Edits to a nanobody against a polymerase nucleotidyl transferase domain

An aspartate beside a hydrophobic stretch of helix marks this site on a bacterial polymerase nucleotidyl transferase domain-containing protein. All structures and binding verdicts here come from computation, not measurement.

Target: MVRNCTEDREMDNTKNIDKSVLAKAKKYRKLLEENGVKISAFYLFGSQAQGTAKPGSDIDIGVVSSDFTKDRITEAVKLDLLGDKIDSAIEPHPFSPEEFKDKYYLLAQEVSKTGIKV

Starting nanobody: QVQLQESGGGLVQAGSSLRLACAATGSIDFLFRRGWYRQAPGKQRGMVAIIYIGGLLYYADSVKGRFTISRDNAKNTVYLQMNSLKPEDTATYYCHARLMYFYDYDYSRGQYWGQGTQVTVSS

Folding the sequences together gives this model.
Amino acid sequence: MVRNCTEDREMDNTKNIDKSVLAKAKKYRKLLEENGVKISAFYLFGSQAQGTAKPGSDIDIGVVSSDFTKDRITEAVKLDLLGDKIDSAIEPHPFSPEEFKDKYYLLAQEVSKTGIKV
Amino acid sequence: QVQLQESGGGLVQAGSSLRLACAATGSIDFLFRRGWYRQAPGKQRGMVAIIYIGGLLYYADSVKGRFTISRDNAKNTVYLQMNSLKPEDTATYYCHARLMYFYDYDYSRGQYWGQGTQVTVSS
């Protein structure tokens, strides 16, 4: 029996994300918004997004917000502590919108090109 | 790369004290936060105590008033002083460190874990 849909295989990899991880990412986004973070983009990336995660793998989250331009340390602490309320594996990666578009910022390029919007 | 070396675990009686230490070496100039997590068998790894680069401290509710996190910047070491230990504190304790990712042009991750040290509290 032969499958003929190569485009569906790309979407199947996206759909093979652990549903509990995706639920935690969505809950985390909601918690950040409830705590005043202005999110312009929100991504799941890394091993969870690639389907290569093992038990104990981090849940890598890219958060793009205009809030990350001035008092960045305070906002990064806020992201961290809110993440720990959901799952200690959550590792938030903050970006300003300008940083996220910077073609020389390799992590930002990875997140924008390979991450999964949540 | 950051290397974390834990010490100070062991077997103690309830009510006793222990001090865990975690020395950091390597690319440590931008450590954003450091701390301790623990995992008992069958449970999810949970935060115990965190110290941030600006000195802000956080503790899990179950350890507040009994555990104290501190740091010695000269030795690049964080400590967890654990007083009034209870059997429910029995777990593998993991040292944790995280780098700042500001303007990071490298693909590598900035979160690091130690190998774990066992703390066993007998009644």
């Amino acid at each position: 029996m032969v499958r003929n849909c190569t485009e569906d295989r790309e979407m199947d990899n996206t759909k093979n994300i652990d549903k509990s991880v995706l639920a935690k990412a969505k809950k985390y986004r909601k918690l950040l918004e409830e705590n005043g973070v202005k999110i312009s983009a929100f991504y799941l990336f890394g091993s969870q997004a690639q389907g290569t995660a093992k038990p104990g793998s981090d849940i890598d989250i890219g958060v793009v917000s205009s809030d990350f331009t001035k008092d960045r340390i305070t906002e990064a602490v806020k992201l961290d502590l809110l993440g720990d309320k959901i799952d200690s594996a959550i590792e938030p990666h903050p970006f300003s919108p300008e940083e996220f578009k910077d073609k020389y910022y390799l992590l930002a390029q990875e997140v924008s090109k390979t991450g999964i919007k949540v | 790369q950051v290397q974390l070396q834990e010490s100070g675990g062991g077997l103690v009686q309830a009510g006793s004290s222990l001090r865990l230490a975690c020395a950091a070496t390597g690319s440590i100039d931008f450590l954003f936060r450091r701390g301790w997590y623990r995992q008992a068998p069958g449970k999810q790894r949970g935060m115990v105590a965190i110290i941030y680069i600006g000195g802000l401290l956080y503790y899990a509710d179950s350890v507040k008033g009994r555990f104290t996190i501190s740091r010695d910047n000269a030795k690049n070491t964080v400590y967890l002083q654990m007083n009034s230990l209870k059997p429910e504190d029995t777990a593998t304790y993991y040292c944790h460190a995280r780098l700042m990712y500001f303007y990071d042009y490298d693909y590598s991750r900035g979160q690091y874990w130690g190998q774990g040290t066992q703390v066993t509290v007998s009644s």

Numbering runs sequentially along each chain, without an antibody scheme. Every edit is in the binder, and each mutant is compared with the incumbent, the best design so far.

1. Are Y101W and F102Q tolerated without loss of affinity? Yes, predicted affinity is about unchanged. In CDR3, Tyr101 lies against the target's His93 and Leu107, whereas tryptophan reaches Arg72, Ala76 and Pro94. Glutamine gives up Phe102's contact with Arg72. Neither original ring seems essential, though the edits could offset each other. The starting design remains the incumbent.

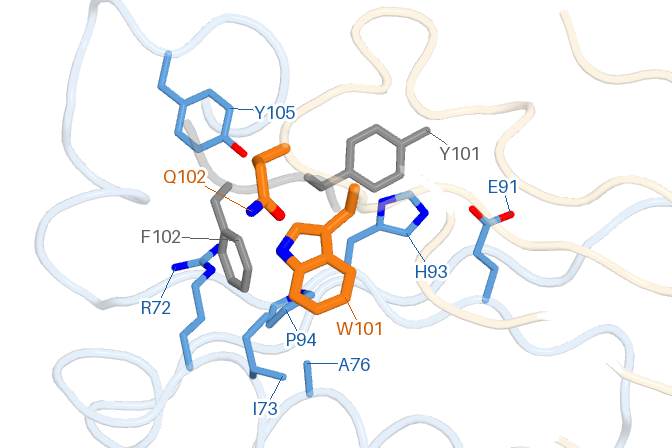
Y101W and F102Q near target Arg72, His93 and Pro94, with old side chains gray, new ones orange and target residues blue. Only one of the repeated predictions is pictured each time, with dashes for its possible hydrogen bonds; some don't hold up in repeat predictions, and the text doesn't count them.

2. Should R33H with R98L keep, gain or lose binding? It is likely to lose binding. Arg33 in CDR1 forms salt bridges with the target's Asp80 and Asp84, and Arg98 in CDR3 also pairs with Asp80. The mutant cannot be placed reliably. Removing positive charge opposite these acids is a plausible cause.

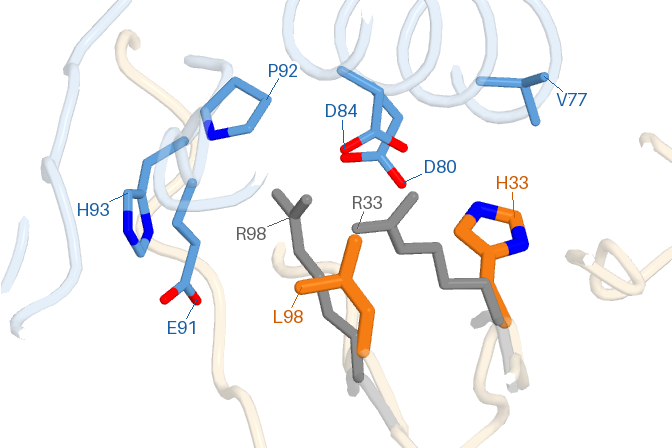
R33H and R98L laid onto the earlier pose, near target Asp80, Asp84 and Glu91.

3. With Y52D and Y107F, would the complex be more or less stable? Less stable, by prediction. Tyr52 in CDR2 rests on the target's Val77 and hydrogen-bonds to Asp80, while Tyr107 in CDR3 hydrogen-bonds to Glu110. No dependable pose emerges. Aspartate may be repelled by Asp80, and phenylalanine lacks the bonding hydroxyl, so either could be responsible.

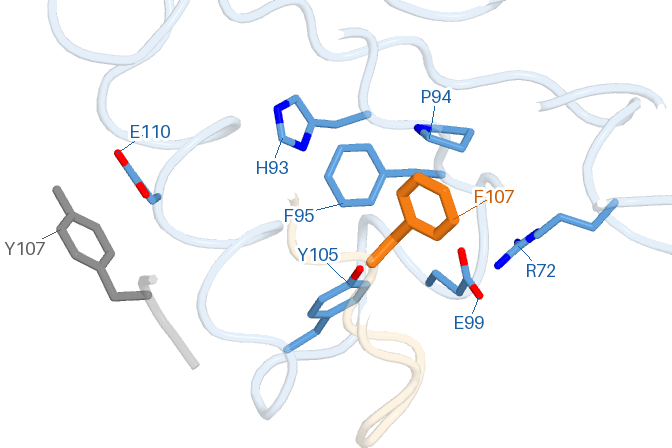
Y107F laid onto the earlier pose, near target Tyr105 and Glu110.

4. Would Y101L and R109M strengthen the binder's grip? No, modelled binding stays roughly level. Leu101 only grazes the target's Pro92 and His93. Met109, replacing a CDR3 arginine with no settled partner, leans on His93 and perhaps makes up for the lost ring.

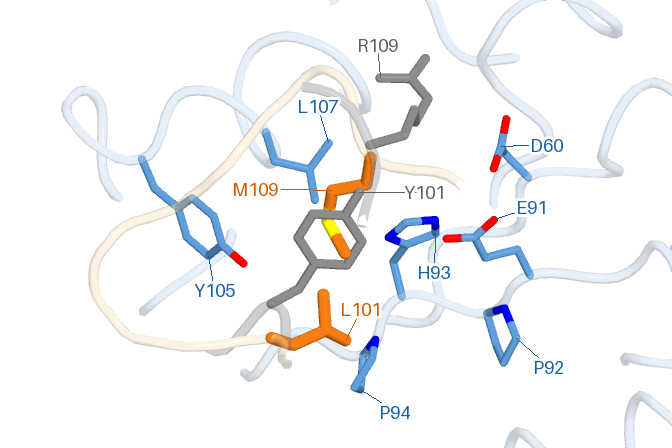
Y101L and R109M near target Pro92, His93 and Leu107.

5. Does affinity survive R98K and Q111N? Yes, it is predicted to hold about steady. Lys98 keeps the salt bridge to the target's Asp80 and adds another to Glu91. Further along CDR3, the shorter amide at 111 switches its hydrogen bond from target Asp58 to Glu91. Preserving charge and polarity appears sufficient here.

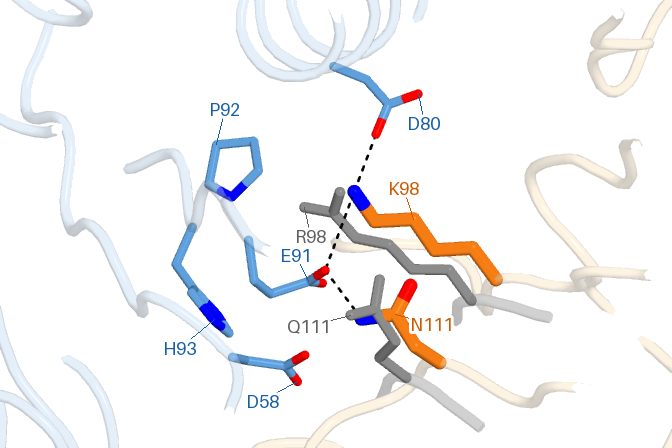
R98K and Q111N near target Asp58, Asp80 and Glu91.

6. Is Y101G with F102I expected to keep, gain or lose binding? It is likely to keep it. Neither new residue holds on to the target, so their packing on His93, Leu107 and Arg72 disappears. The backbone of binder Gly110 gains a hydrogen bond to target Glu91. Again, the original rings look dispensable.

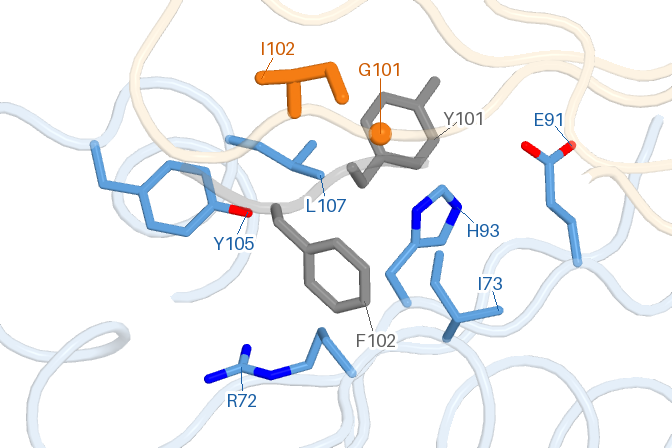
Y101G and F102I near target Arg72, His93 and Leu107.

7. Would Y52T and Y58N make the complex more or less stable? Less stable, the prediction says. These CDR2 tyrosines cover the target's Val77 and Leu81, and the mutant has no trustworthy pose. Threonine is probably too short to reproduce Tyr52's hydrogen bond to Asp80, but the edits cannot be judged separately.

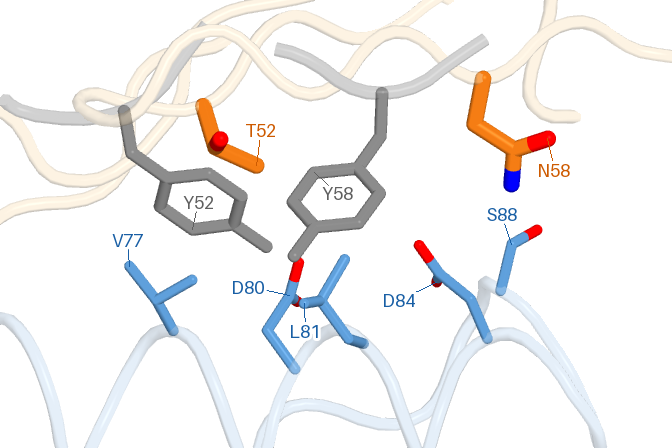
Y52T and Y58N near target Val77, Asp80 and Leu81.

8. Would Y52L and Y105F tighten the grip? No, the predicted grip weakens, and the pose is uncertain. The binder's Tyr105 in CDR3 merely brushes target Leu106, so suspicion falls on position 52. Leucine is hydrophobic but cannot hydrogen-bond to target Asp80. Aspartate, threonine and leucine all lack tyrosine's ring and far-reaching hydroxyl, though none is tested alone.

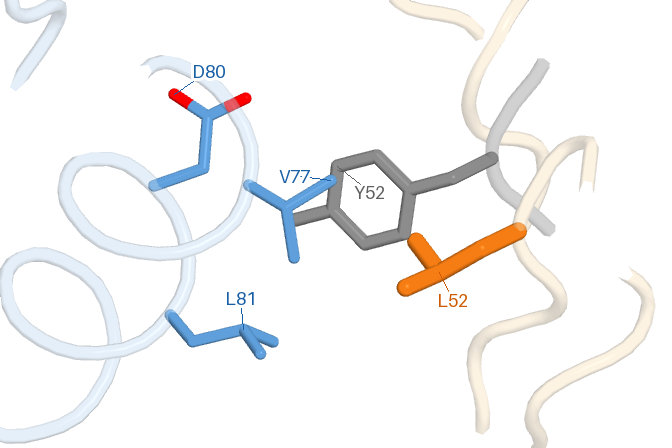
Y52L near target Val77, Asp80 and Leu81.

9. Are G54N and Y58N tolerated? Yes, and predicted affinity improves greatly. In CDR2, Asn54 meets the target's Ile73 where glycine had no steady contact. Asn58 still touches Leu81 and adds a hydrogen bond to Asp84, an acid that suits its amide. Binder Arg98 gains a salt bridge to Glu91, while Arg33 and framework Tyr37 lose their bonds to Asp84. Y58N also appears in mutant 7, which suggests Y52T was the problem there. This mutant becomes the incumbent.

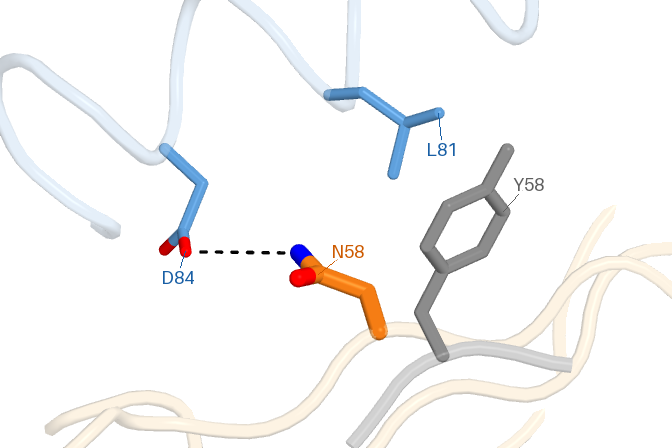
Y58N near target Leu81 and Asp84.

10. Should F32A with Y103T keep, gain or lose binding? A loss is likely. Phe32 in CDR1 covers the target's Ala76, Val77 and Asp80, whereas alanine scarcely reaches Asp80. Thr103 in CDR3 adds only glancing contacts. The pose shifts, and binder Arg33 and Tyr52 lose their bonds to Asp80, suggesting that the ring helps seat the binder on the helix.

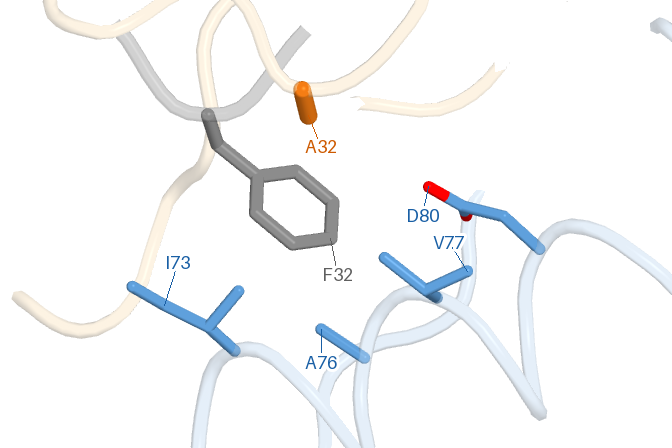
F32A near target Ala76, Val77 and Asp80.

11. With F32Y and Y101P, is the complex more or less stable? It is modelled as less stable. Tyr32 hydrogen-bonds to the target's Asp80 but gives up the packing on Ala76 and Val77. Pro101 trades His93 for Ala76 and Pro94, and binder Tyr107 loses its bond to Glu110. The hydroxyl may suit this hydrophobic patch poorly, or proline may distort CDR3.

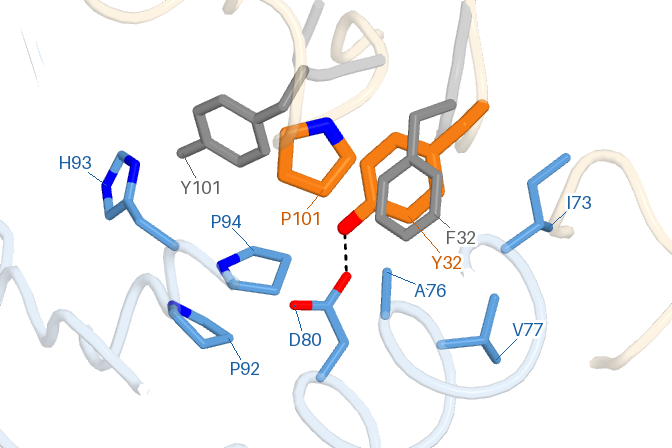
F32Y and Y101P near target Ala76, Asp80 and Pro94.

12. Would R98S and Y107I strengthen the grip? No, it is predicted to weaken. Serine cannot form Arg98's salt bridge and hardly reaches the target's Glu91. Ile107 touches only target Leu106, abandoning the tyrosine's contacts with Phe45, Leu107 and Glu110. Either loss could matter.

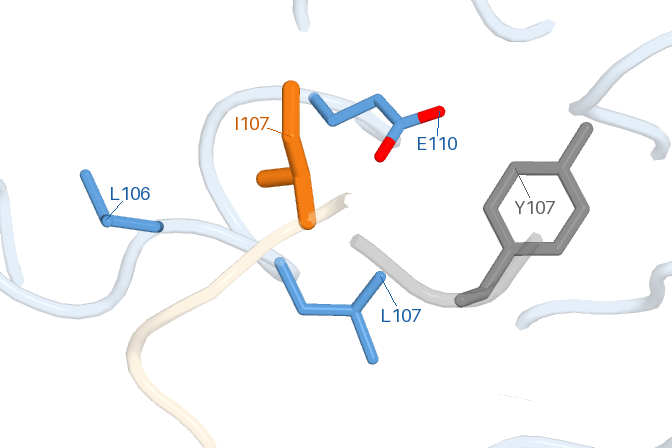
Y107I near target Leu106, Leu107 and Glu110, with the old binder laid onto the new pose.

13. Are L56I and Y101F tolerated without loss of affinity? Yes, and computed affinity even improves. Ile56 in CDR2 sits on the target's Val77, as leucine did. Phe101 moves from His93 to Arg72, and binder Arg98 gains a hydrogen bond to His93. Binder Tyr107 loses its bond to Glu110, so that bond seems expendable. Neither edit can take sole credit, and both pass into the new incumbent.

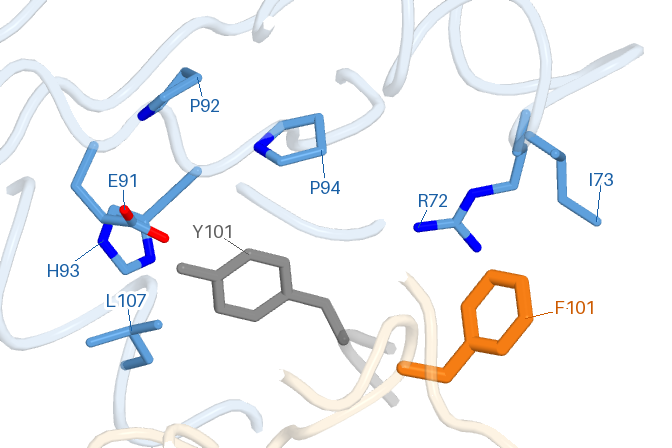
Y101F near target Arg72 and His93.

14. Is N58Y with R109S expected to keep, gain or lose binding? It is expected to lose a great deal. The restored tyrosine lies against the target's Leu81 and Asp84 without asparagine's hydrogen bond. Serine removes the salt bridge that Arg109 now makes with target Glu110. Together with mutant 9, this points toward asparagine at 58, although the lost charge may contribute.

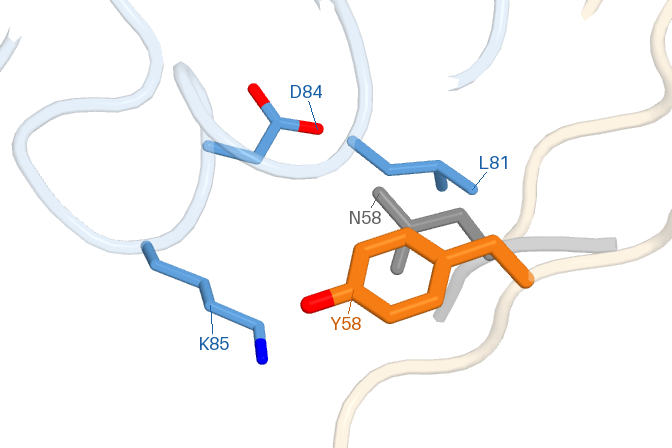
N58Y near target Leu81, Asp84 and Lys85.

15. Would M100I and D106I leave the complex more or less stable? Less stable, as predicted. In CDR3, Ile100 touches the target's Ile73 just as methionine does, and position 106 has no lasting contact either way. Binder Arg33 swaps Glu91 for Asp84, while Arg98 loses its bond to His93 and pairs with Asp80. These contacts do not clearly explain the decline.

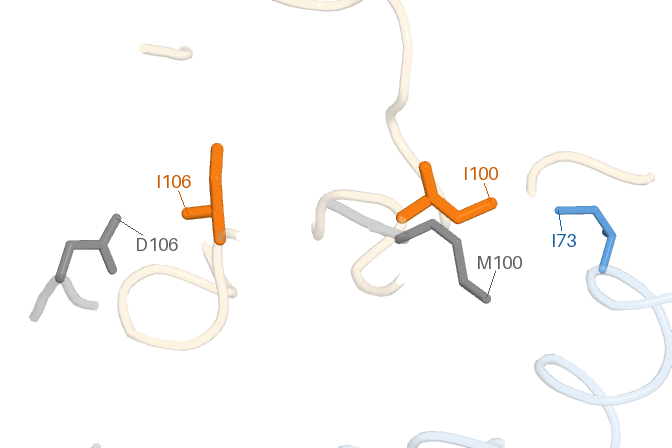
M100I near target Ile73, with the old binder laid onto the new pose.

The best design overall is mutant 13, carrying G54N, L56I, Y58N and Y101F. It is predicted to bind far better than the start, with moderate confidence in its interface.

Final sequence: QVQLQESGGGLVQAGSSLRLACAATGSIDFLFRRGWYRQAPGKQRGMVAIIYINGILNYADSVKGRFTISRDNAKNTVYLQMNSLKPEDTATYYCHARLMFFYDYDYSRGQYWGQGTQVTVSS

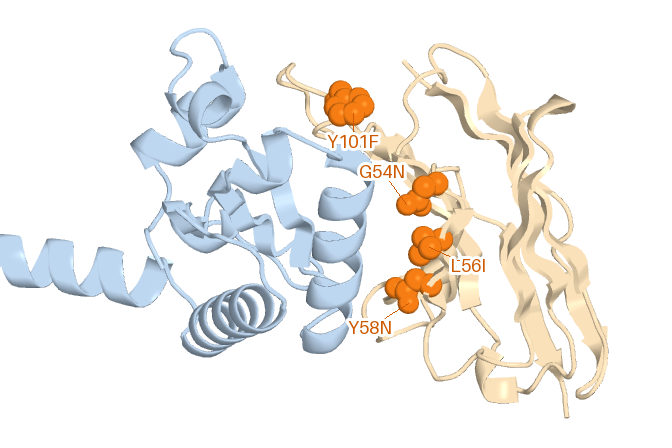
The final complex, with the target pale blue, the binder pale orange and side chains that differ from the start as orange spheres.

The predictions favor a binder that covers the target's hydrophobic helix face and supplies partners for the nearby acids. For coverage, they favor Phe32 on target Ala76 and Val77, Ile56 on Val77, and Asn54 and Met100 against Ile73. For the acids, they favor Tyr52 bonding to target Asp80, a small amide at 58 bonding to Asp84, and positive side chains at 33 and 98 facing Asp80 and Glu91. Arg109 pairs with target Glu110, and position 101 is permissive, with phenylalanine in the best design. Since edits come in pairs, the warnings are inferences: avoid replacing Tyr52, shrinking Phe32 or adding a hydroxyl to it, neutralizing Arg33 or Arg98, and returning tyrosine to position 58.